# Side-chain changes in a minibinder against an aminoglycoside acetyltransferase

The target was aminoglycoside 6'-N-acetyltransferase from Planococcaceae.

Target sequence: MEMSNWQGAAGICVNDKNEVLLVQQNMPEDDDKKWAVPASGAEPGESLRACCEREFFEETGLIVEAKEELTVKKGEYEDSAISFEVHYFRVEVKGGEINAEDPFGLILDVAWKPISDLADLNLAYPDDRALIEALMKN

Starting binder: ESVEARIRRLLDEMAHADSDDVAFALRAEIESIVRNSDLSGEFRRYTAEAIRYIRRKLFREIVYLFQ

This is the structural model for those sequences.
Amino acid sequence: MEMSNWQGAAGICVNDKNEVLLVQQNMPEDDDKKWAVPASGAEPGESLRACCEREFFEETGLIVEAKEELTVKKGEYEDSAISFEVHYFRVEVKGGEINAEDPFGLILDVAWKPISDLADLNLAYPDDRALIEALMKN
Amino acid sequence: ESVEARIRRLLDEMAHADSDDVAFALRAEIESIVRNSDLSGEFRRYTAEAIRYIRRKLFREIVYLFQ
């Protein structure tokens, strides 16, 4: 059975006030609103850096530059013949303004979140917490 | 089947795609139909936004359900 392979990128942006930029969204089979770093699947022929920069702008309104790659999260669903990779980049703001408007209701909010909030935030991807905290000051 | 109905059906097929290659091919077909059809600006904007929404949902859903 051939695997369907999904590739994408996520961007972690920490500012001078020790806050990380997160987006809020609904997740499948769940009524709770959840927070995550901006992330999206790559288009064919798109580098993962370009994917990260494009999705960050689309979800937040901020223009960013993808810097070092931090890690790659991988997974497989053998029963469904699906595999995925998420490439995480540290990103830096180059311009733009936060825009939380989404006529399809996918992105519900965009906000800078201080490190003091992270322990209590309802994260869509709990494993991201340690990675985010590694980039922030303690 | 009207052009708009065909686009909506292809969007549904794209939403259920099981690979990036299939989703990309469906996206390309939808965009070609939009370019070659007399559609309202509103429906063209709707179609573009639906494509973005579907791709974002598919990727995040796959990753979310893994956990």

All structures and outcomes here are computed predictions, untested by experiment.

## 1. I62L

Modeling suggested that the I62L mutant retained its affinity for the target. On the binder's third helix, Ile62 lay against target Trp6 and made a backbone hydrogen bond to target Tyr77. Leucine kept both and also packed against the target's Tyr77, Ile82 and Phe84, while binder Tyr53 lost touch with target Leu106. The extra packing brought no clear benefit, and the starting binder remained the working design.

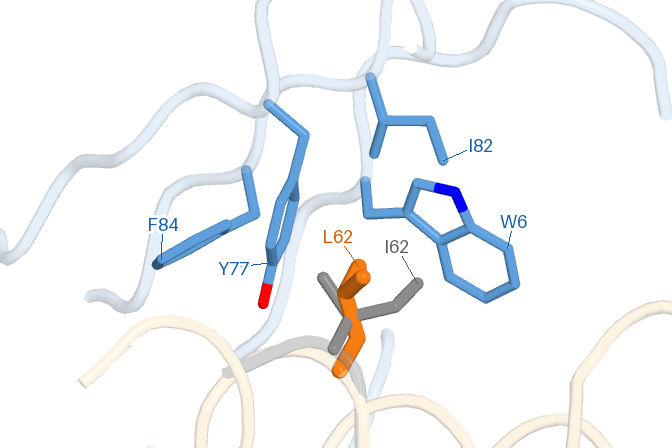
I62L, with the old side chain gray, the new one orange, and target Trp6, Tyr77, Ile82 and Phe84 blue. Only one of the repeated predictions is pictured each time, with dashes for its possible hydrogen bonds; the text follows the consensus of the predictions, so the two can differ.

## 2. S19Y and A23S

With S19Y and A23S in place, predicted binding was stronger than for the working design. Neither binder position, 19 in a loop or 23 in the second helix, had made steady contact. Now both grazed target Trp6, and the tyrosine also brushed target Ile82. Farther away, binder Arg55 gained a salt bridge to target Glu43, so the benefit may have been partly indirect. Both changes were carried forward.

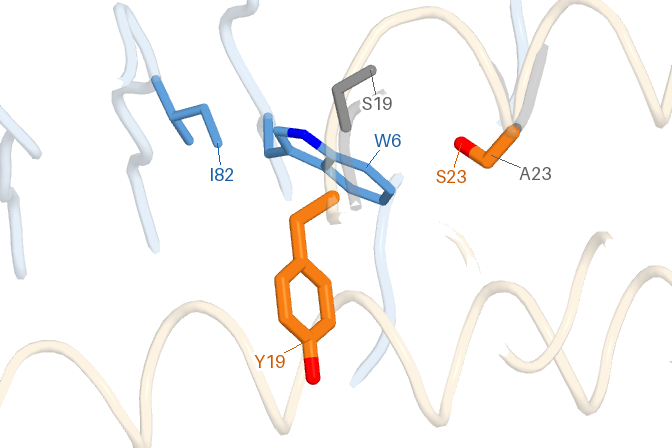
S19Y and A23S near target Trp6 and Ile82, with the old binder laid onto the new pose.

## 3. E49D

Bearing E49D, the binder was predicted to bind with essentially unchanged strength. Its third-helix Glu49 rested against target Phe104, as did the shorter aspartate, suggesting that this contact did not need the extra methylene. Elsewhere, binder Asp20 gained a backbone hydrogen bond to target Ser4, while binder Arg56 lost its salt bridge to target Glu58. The working design kept glutamate.

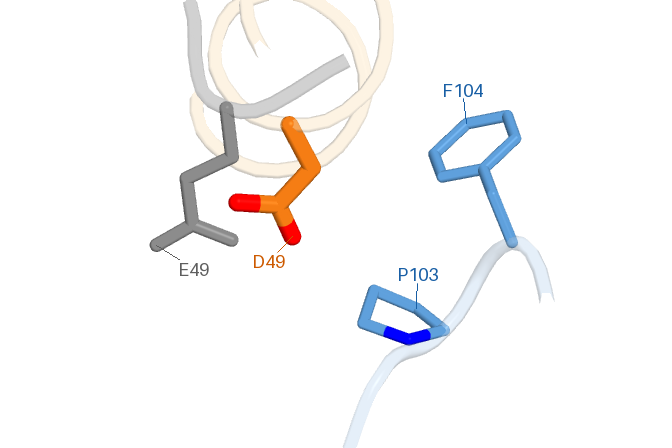
E49D beside target Pro103 and Phe104.

## 4. D20V and L65R

The computed effect of D20V and L65R on binding was an improvement. In the binder's second helix, Asp20 had only skimmed target Ser4. Valine made a backbone hydrogen bond to it and packed against target Trp6, whose indole suits a nonpolar neighbor. The adjoining binder loop gained hydrogen bonds from the Asp18 backbone to target Trp6 and from Tyr19 to the backbone of target Ser80.

On the third helix, binder Leu65 had lain against target Pro28 and Glu29, whereas arginine formed a salt bridge with that glutamate. Either change could have helped, and both entered the working design.

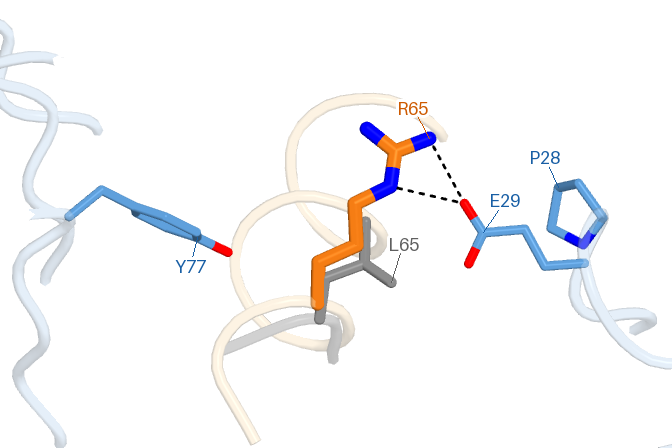
L65R with target Pro28, Glu29 and Tyr77.

## 5. R60K and I62F

For predicted binding, R60K with I62F was very harmful. Lysine preserved much of binder Arg60's network, including the salt bridge to target Glu59, but lost the hydrogen bond to the backbone of target Val37. Phenylalanine packed against target Tyr77, giving up the isoleucine's contacts with target Trp6 and Phe84. The pose shifted and the binder loop lost its hydrogen bonds. The bulky ring may have fitted poorly, though its effect was not isolated. Neither change was kept.

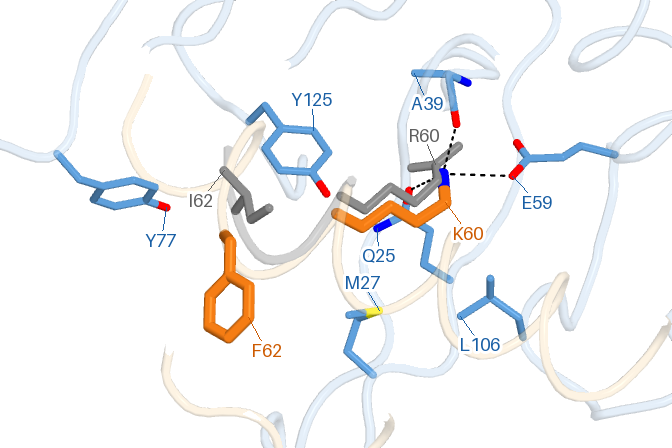
R60K and I62F among target Gln25, Ala39, Glu59, Tyr77 and Tyr125.

## 6. D18A and Y46R

Modeling suggested that, with D18A and Y46R, the binder lost affinity. Alanine preserved the backbone hydrogen bond to target Trp6. Binder Tyr46, however, had packed against target Phe104, and arginine found no stable partner. Binder Ala50 also left that ring, making loss of this hydrophobic patch the likelier cause. The mutant was dropped.

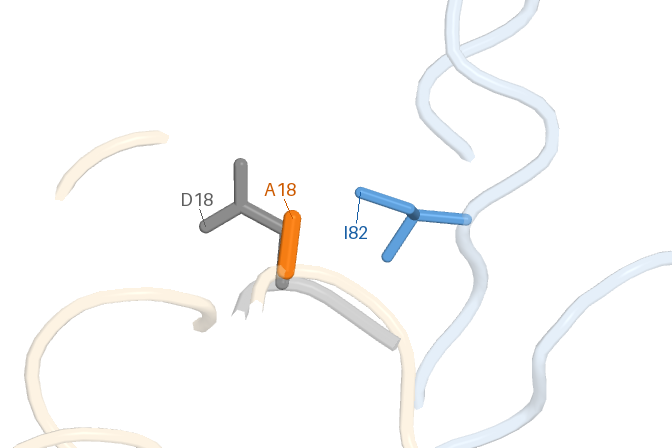
D18A near target Ile82.

## 7. D21H and R52H

With D21H and R52H in place, modeled binding was weaker than for the working design. Binder position 21 had only marginal contact with target Ser4 before and after. On the third helix, binder His52 packed against target Glu58, which arginine had merely brushed. Losing a positive charge near this acidic surface may have mattered, but the contacts gave no clear explanation. Both changes were discarded.

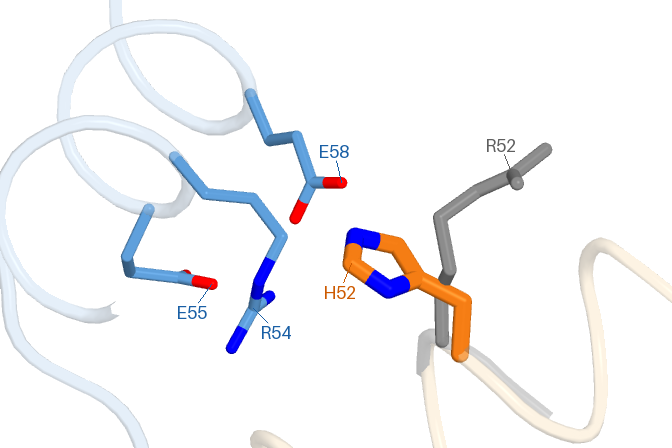
R52H beside target Arg54, Glu55 and Glu58.

## 8. Y19S and F66G

Bearing Y19S and F66G, the binder was predicted to bind far less strongly. At the end of its third helix, Phe66 had nestled against target Gly75, Glu76, Tyr77 and Phe84, with a backbone hydrogen bond to that tyrosine. Glycine, which has no side chain and favors helix fraying, held none of these. Serine at binder position 19 also gave up packing against target Ile82 and the hydrogen bond to target Ser80. Both aromatic losses probably contributed, and the working design stood.

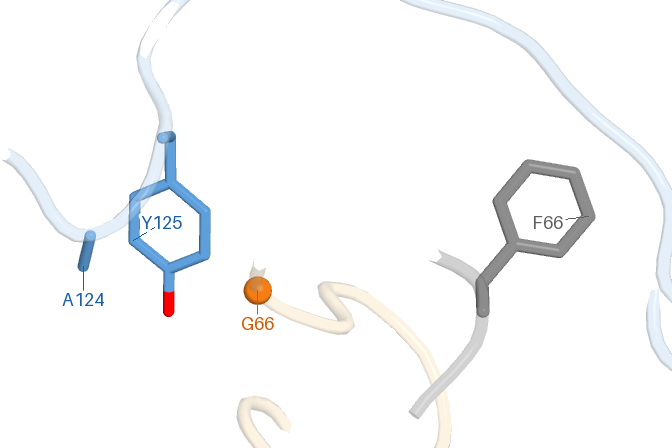
F66G with target Ala124 and Tyr125, the old binder superimposed on the new pose.

## 9. D18L

Judged against the working design, the computed effect of D18L on binding was neutral. Leucine added contact with target Ile82 and, like aspartate and alanine, bonded to target Trp6 through its backbone. This loop position seemed to work mainly through its main chain. The change was not adopted.

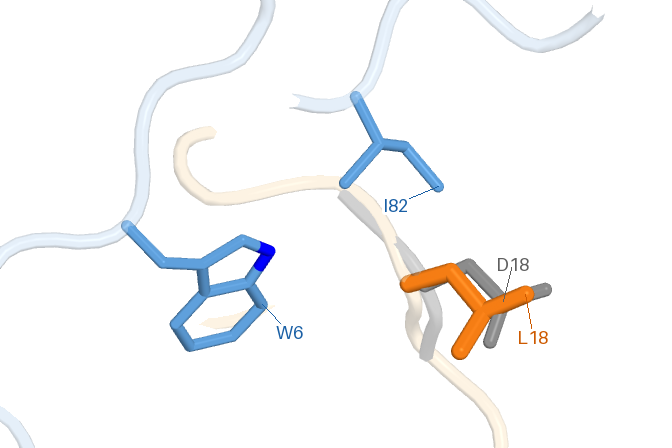
D18L with target Trp6 and Ile82.

## 10. Y46F and R55E

For modeled binding, Y46F with R55E was severely damaging. Binder Arg55 had formed salt bridges with target Glu43 and Glu58; glutamate lost them and put a negative charge beside the former. Without its hydroxyl, the ring at binder position 46 scarcely reached target Phe104, and the binder loop also lost its hydrogen bonds. Charge repulsion was a plausible cause, although the ring change could have contributed. Neither was retained.

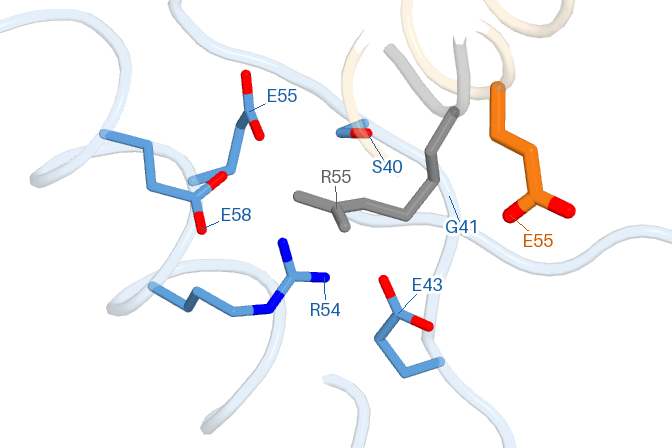
R55E among target Glu43, Arg54, Glu55 and Glu58.

## 11. D18S and R60L

Modeling suggested that the binder gained affinity with D18S and R60L. Serine maintained the backbone hydrogen bond to target Trp6. Binder Arg60 had made a salt bridge to target Glu59 and hydrogen bonds to target Gln25 and the backbones of target Val37 and Ala39. Leucine traded these for packing against that alanine, keeping the backbone hydrogen bond to target Tyr125. Binder Arg56 also gained a salt bridge to target Glu58.

Burying a charge means stripping away its water, and the old polar network may not have repaid that cost. The changes were not tested separately, and both joined the working design.

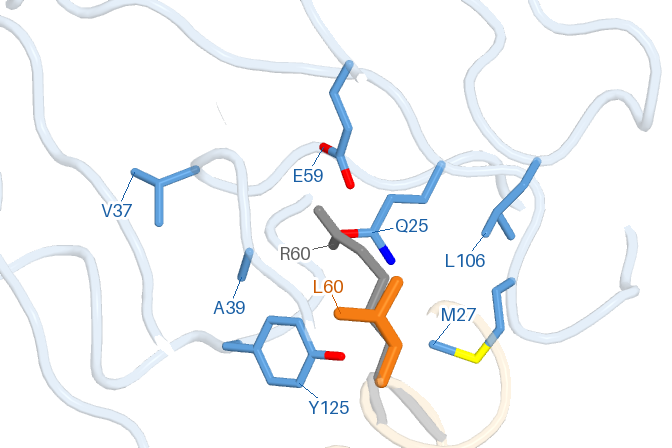
R60L surrounded by target Gln25, Val37, Ala39, Glu59 and Tyr125.

## 12. R65S and F66Y

With R65S and F66Y in place, predicted binding was far weaker. By now binder Arg65 only grazed target Tyr77, as did serine, and binder Tyr66 kept the phenylalanine's partners. Yet the pose shifted, and the binder loop lost its hydrogen bonds to target Trp6 and Ser80. The added hydroxyl may have been hard to accommodate, but the local contacts did not explain so large a loss. The mutant was set aside.

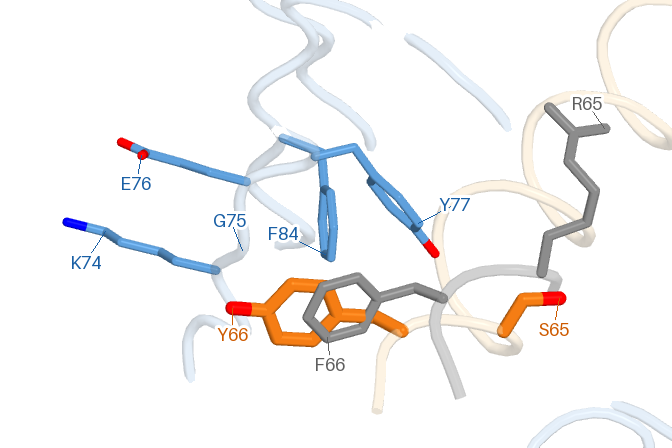
R65S and F66Y beside target Gly75, Glu76, Tyr77 and Phe84.

## 13. V20S and E49D

The mutant bearing V20S and E49D was computed to bind much less strongly. Serine lost the valine's packing against target Trp6 and backbone hydrogen bond to target Ser4, and binder Ser18 and Ser23 also let go of the tryptophan. Aspartate kept contact with target Phe104 but not Pro103. Since E49D alone had been neutral in an earlier background, V20S was the likelier cause. Neither change was kept.

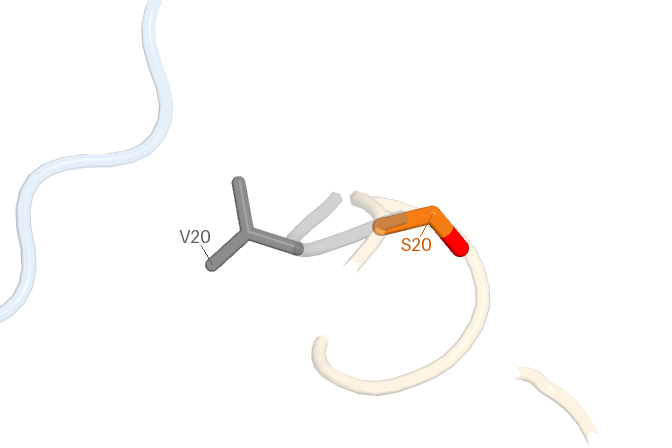
V20S, with the old binder laid onto the new pose and no target residue close enough to draw.

## 14. Y19S and V20D

The predicted effect of Y19S and V20D, which restored the starting residues, was a reduction in binding. Serine only brushed target Ser4 and Trp6, without the tyrosine's hold on target Ser80 and Ile82. Aspartate still lay against target Trp6 but lacked the backbone hydrogen bond to target Ser4. This patch appeared to prefer the more hydrophobic pair, which the working design retained.

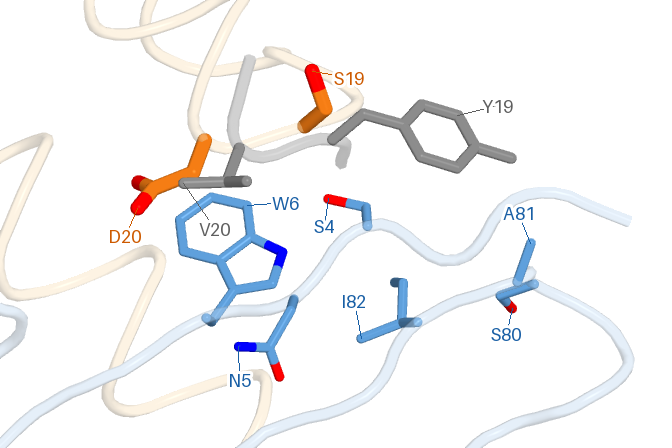
Y19S and V20D near target Ser4, Trp6, Ser80 and Ile82.

## 15. F24N

For computed binding, F24N was beneficial. On the binder's second helix, Phe24 had packed against target Pro44, which asparagine hardly touched. Binder Arg55 also lost its salt bridge to target Glu43, so the contacts did not account for the gain. A small polar residue may simply have suited this edge of the interface. The change was carried forward.

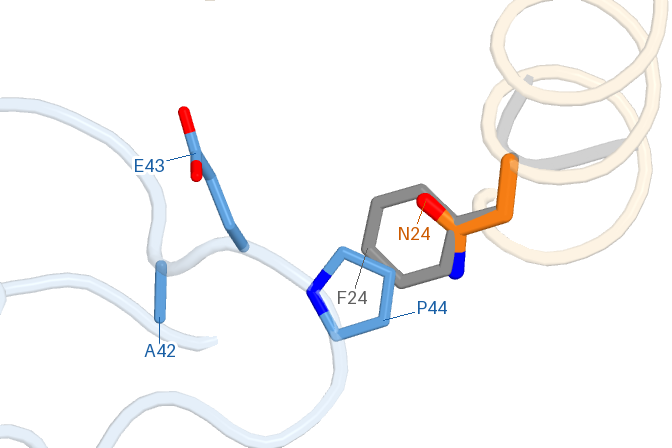
F24N beside target Ala42, Glu43 and Pro44.

## 16. Y53F and R56A

Modeling suggested that, with Y53F and R56A, the binder lost a great deal of affinity. Phenylalanine preserved binder Tyr53's packing against target Phe104 and Leu106. Alanine, in contrast, removed binder Arg56's salt bridges to target Glu58 and Glu59, leaving only glancing contact with target Ser40 and Leu106. The lost charge pairing was the more probable cause, and the mutant was rejected.

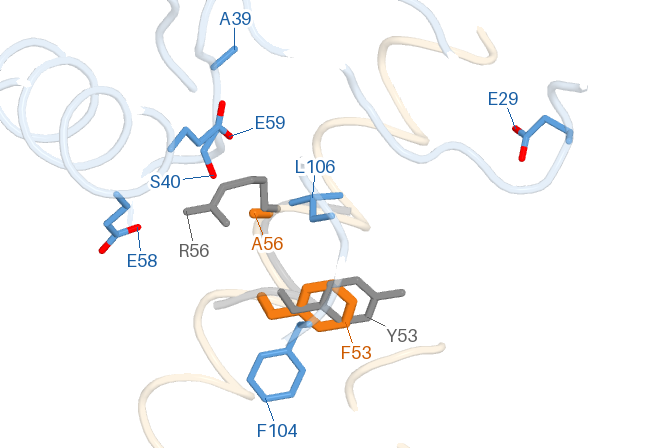
Y53F and R56A with target Glu58, Glu59, Phe104 and Leu106.

## The final design and what the target wants

The best design was mutant 15, carrying D18S, S19Y, D20V, A23S, F24N, R60L and L65R. It was predicted to bind far better than the starting binder, with a confidently modeled interface.

Final binder: ESVEARIRRLLDEMAHASYVDVSNALRAEIESIVRNSDLSGEFRRYTAEAIRYIRRKLFLEIVYRFQ

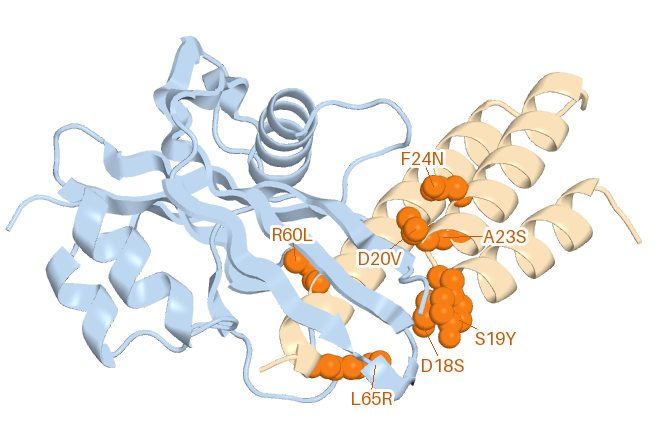
The final complex, with the target pale blue, the binder pale orange, and side chains that differ from the start as orange spheres.

The predictions favored a hydrophobic end to the binder's third helix. Binder Phe59 and Ile62 met target Trp6, binder Val63 and Tyr64 met target Tyr125, and binder Phe66 lay against target Tyr77 and Phe84, although positions 59, 63 and 64 were never varied. Isoleucine or leucine suited position 62, and leucine served at 60 despite its polar surroundings.

Earlier in that helix, the models favored binder Tyr46 and Tyr53 against target Phe104, and arginines at 52, 55 and 56 near the target's glutamates. A second foothold came from binder Tyr19 and Val20, around target Ser4, Trp6 and Ile82. Nearby, binder position 18 tolerated varied side chains, and position 24 did better with asparagine than phenylalanine.

The changes to avoid were inferred from paired substitutions, so individual blame remained uncertain. The predictions argued against small polar residues at binder positions 19 and 20, replacing tyrosine at 46, removing positive charge at 52, 55 or 56, phenylalanine at 62, and glycine or tyrosine at 66.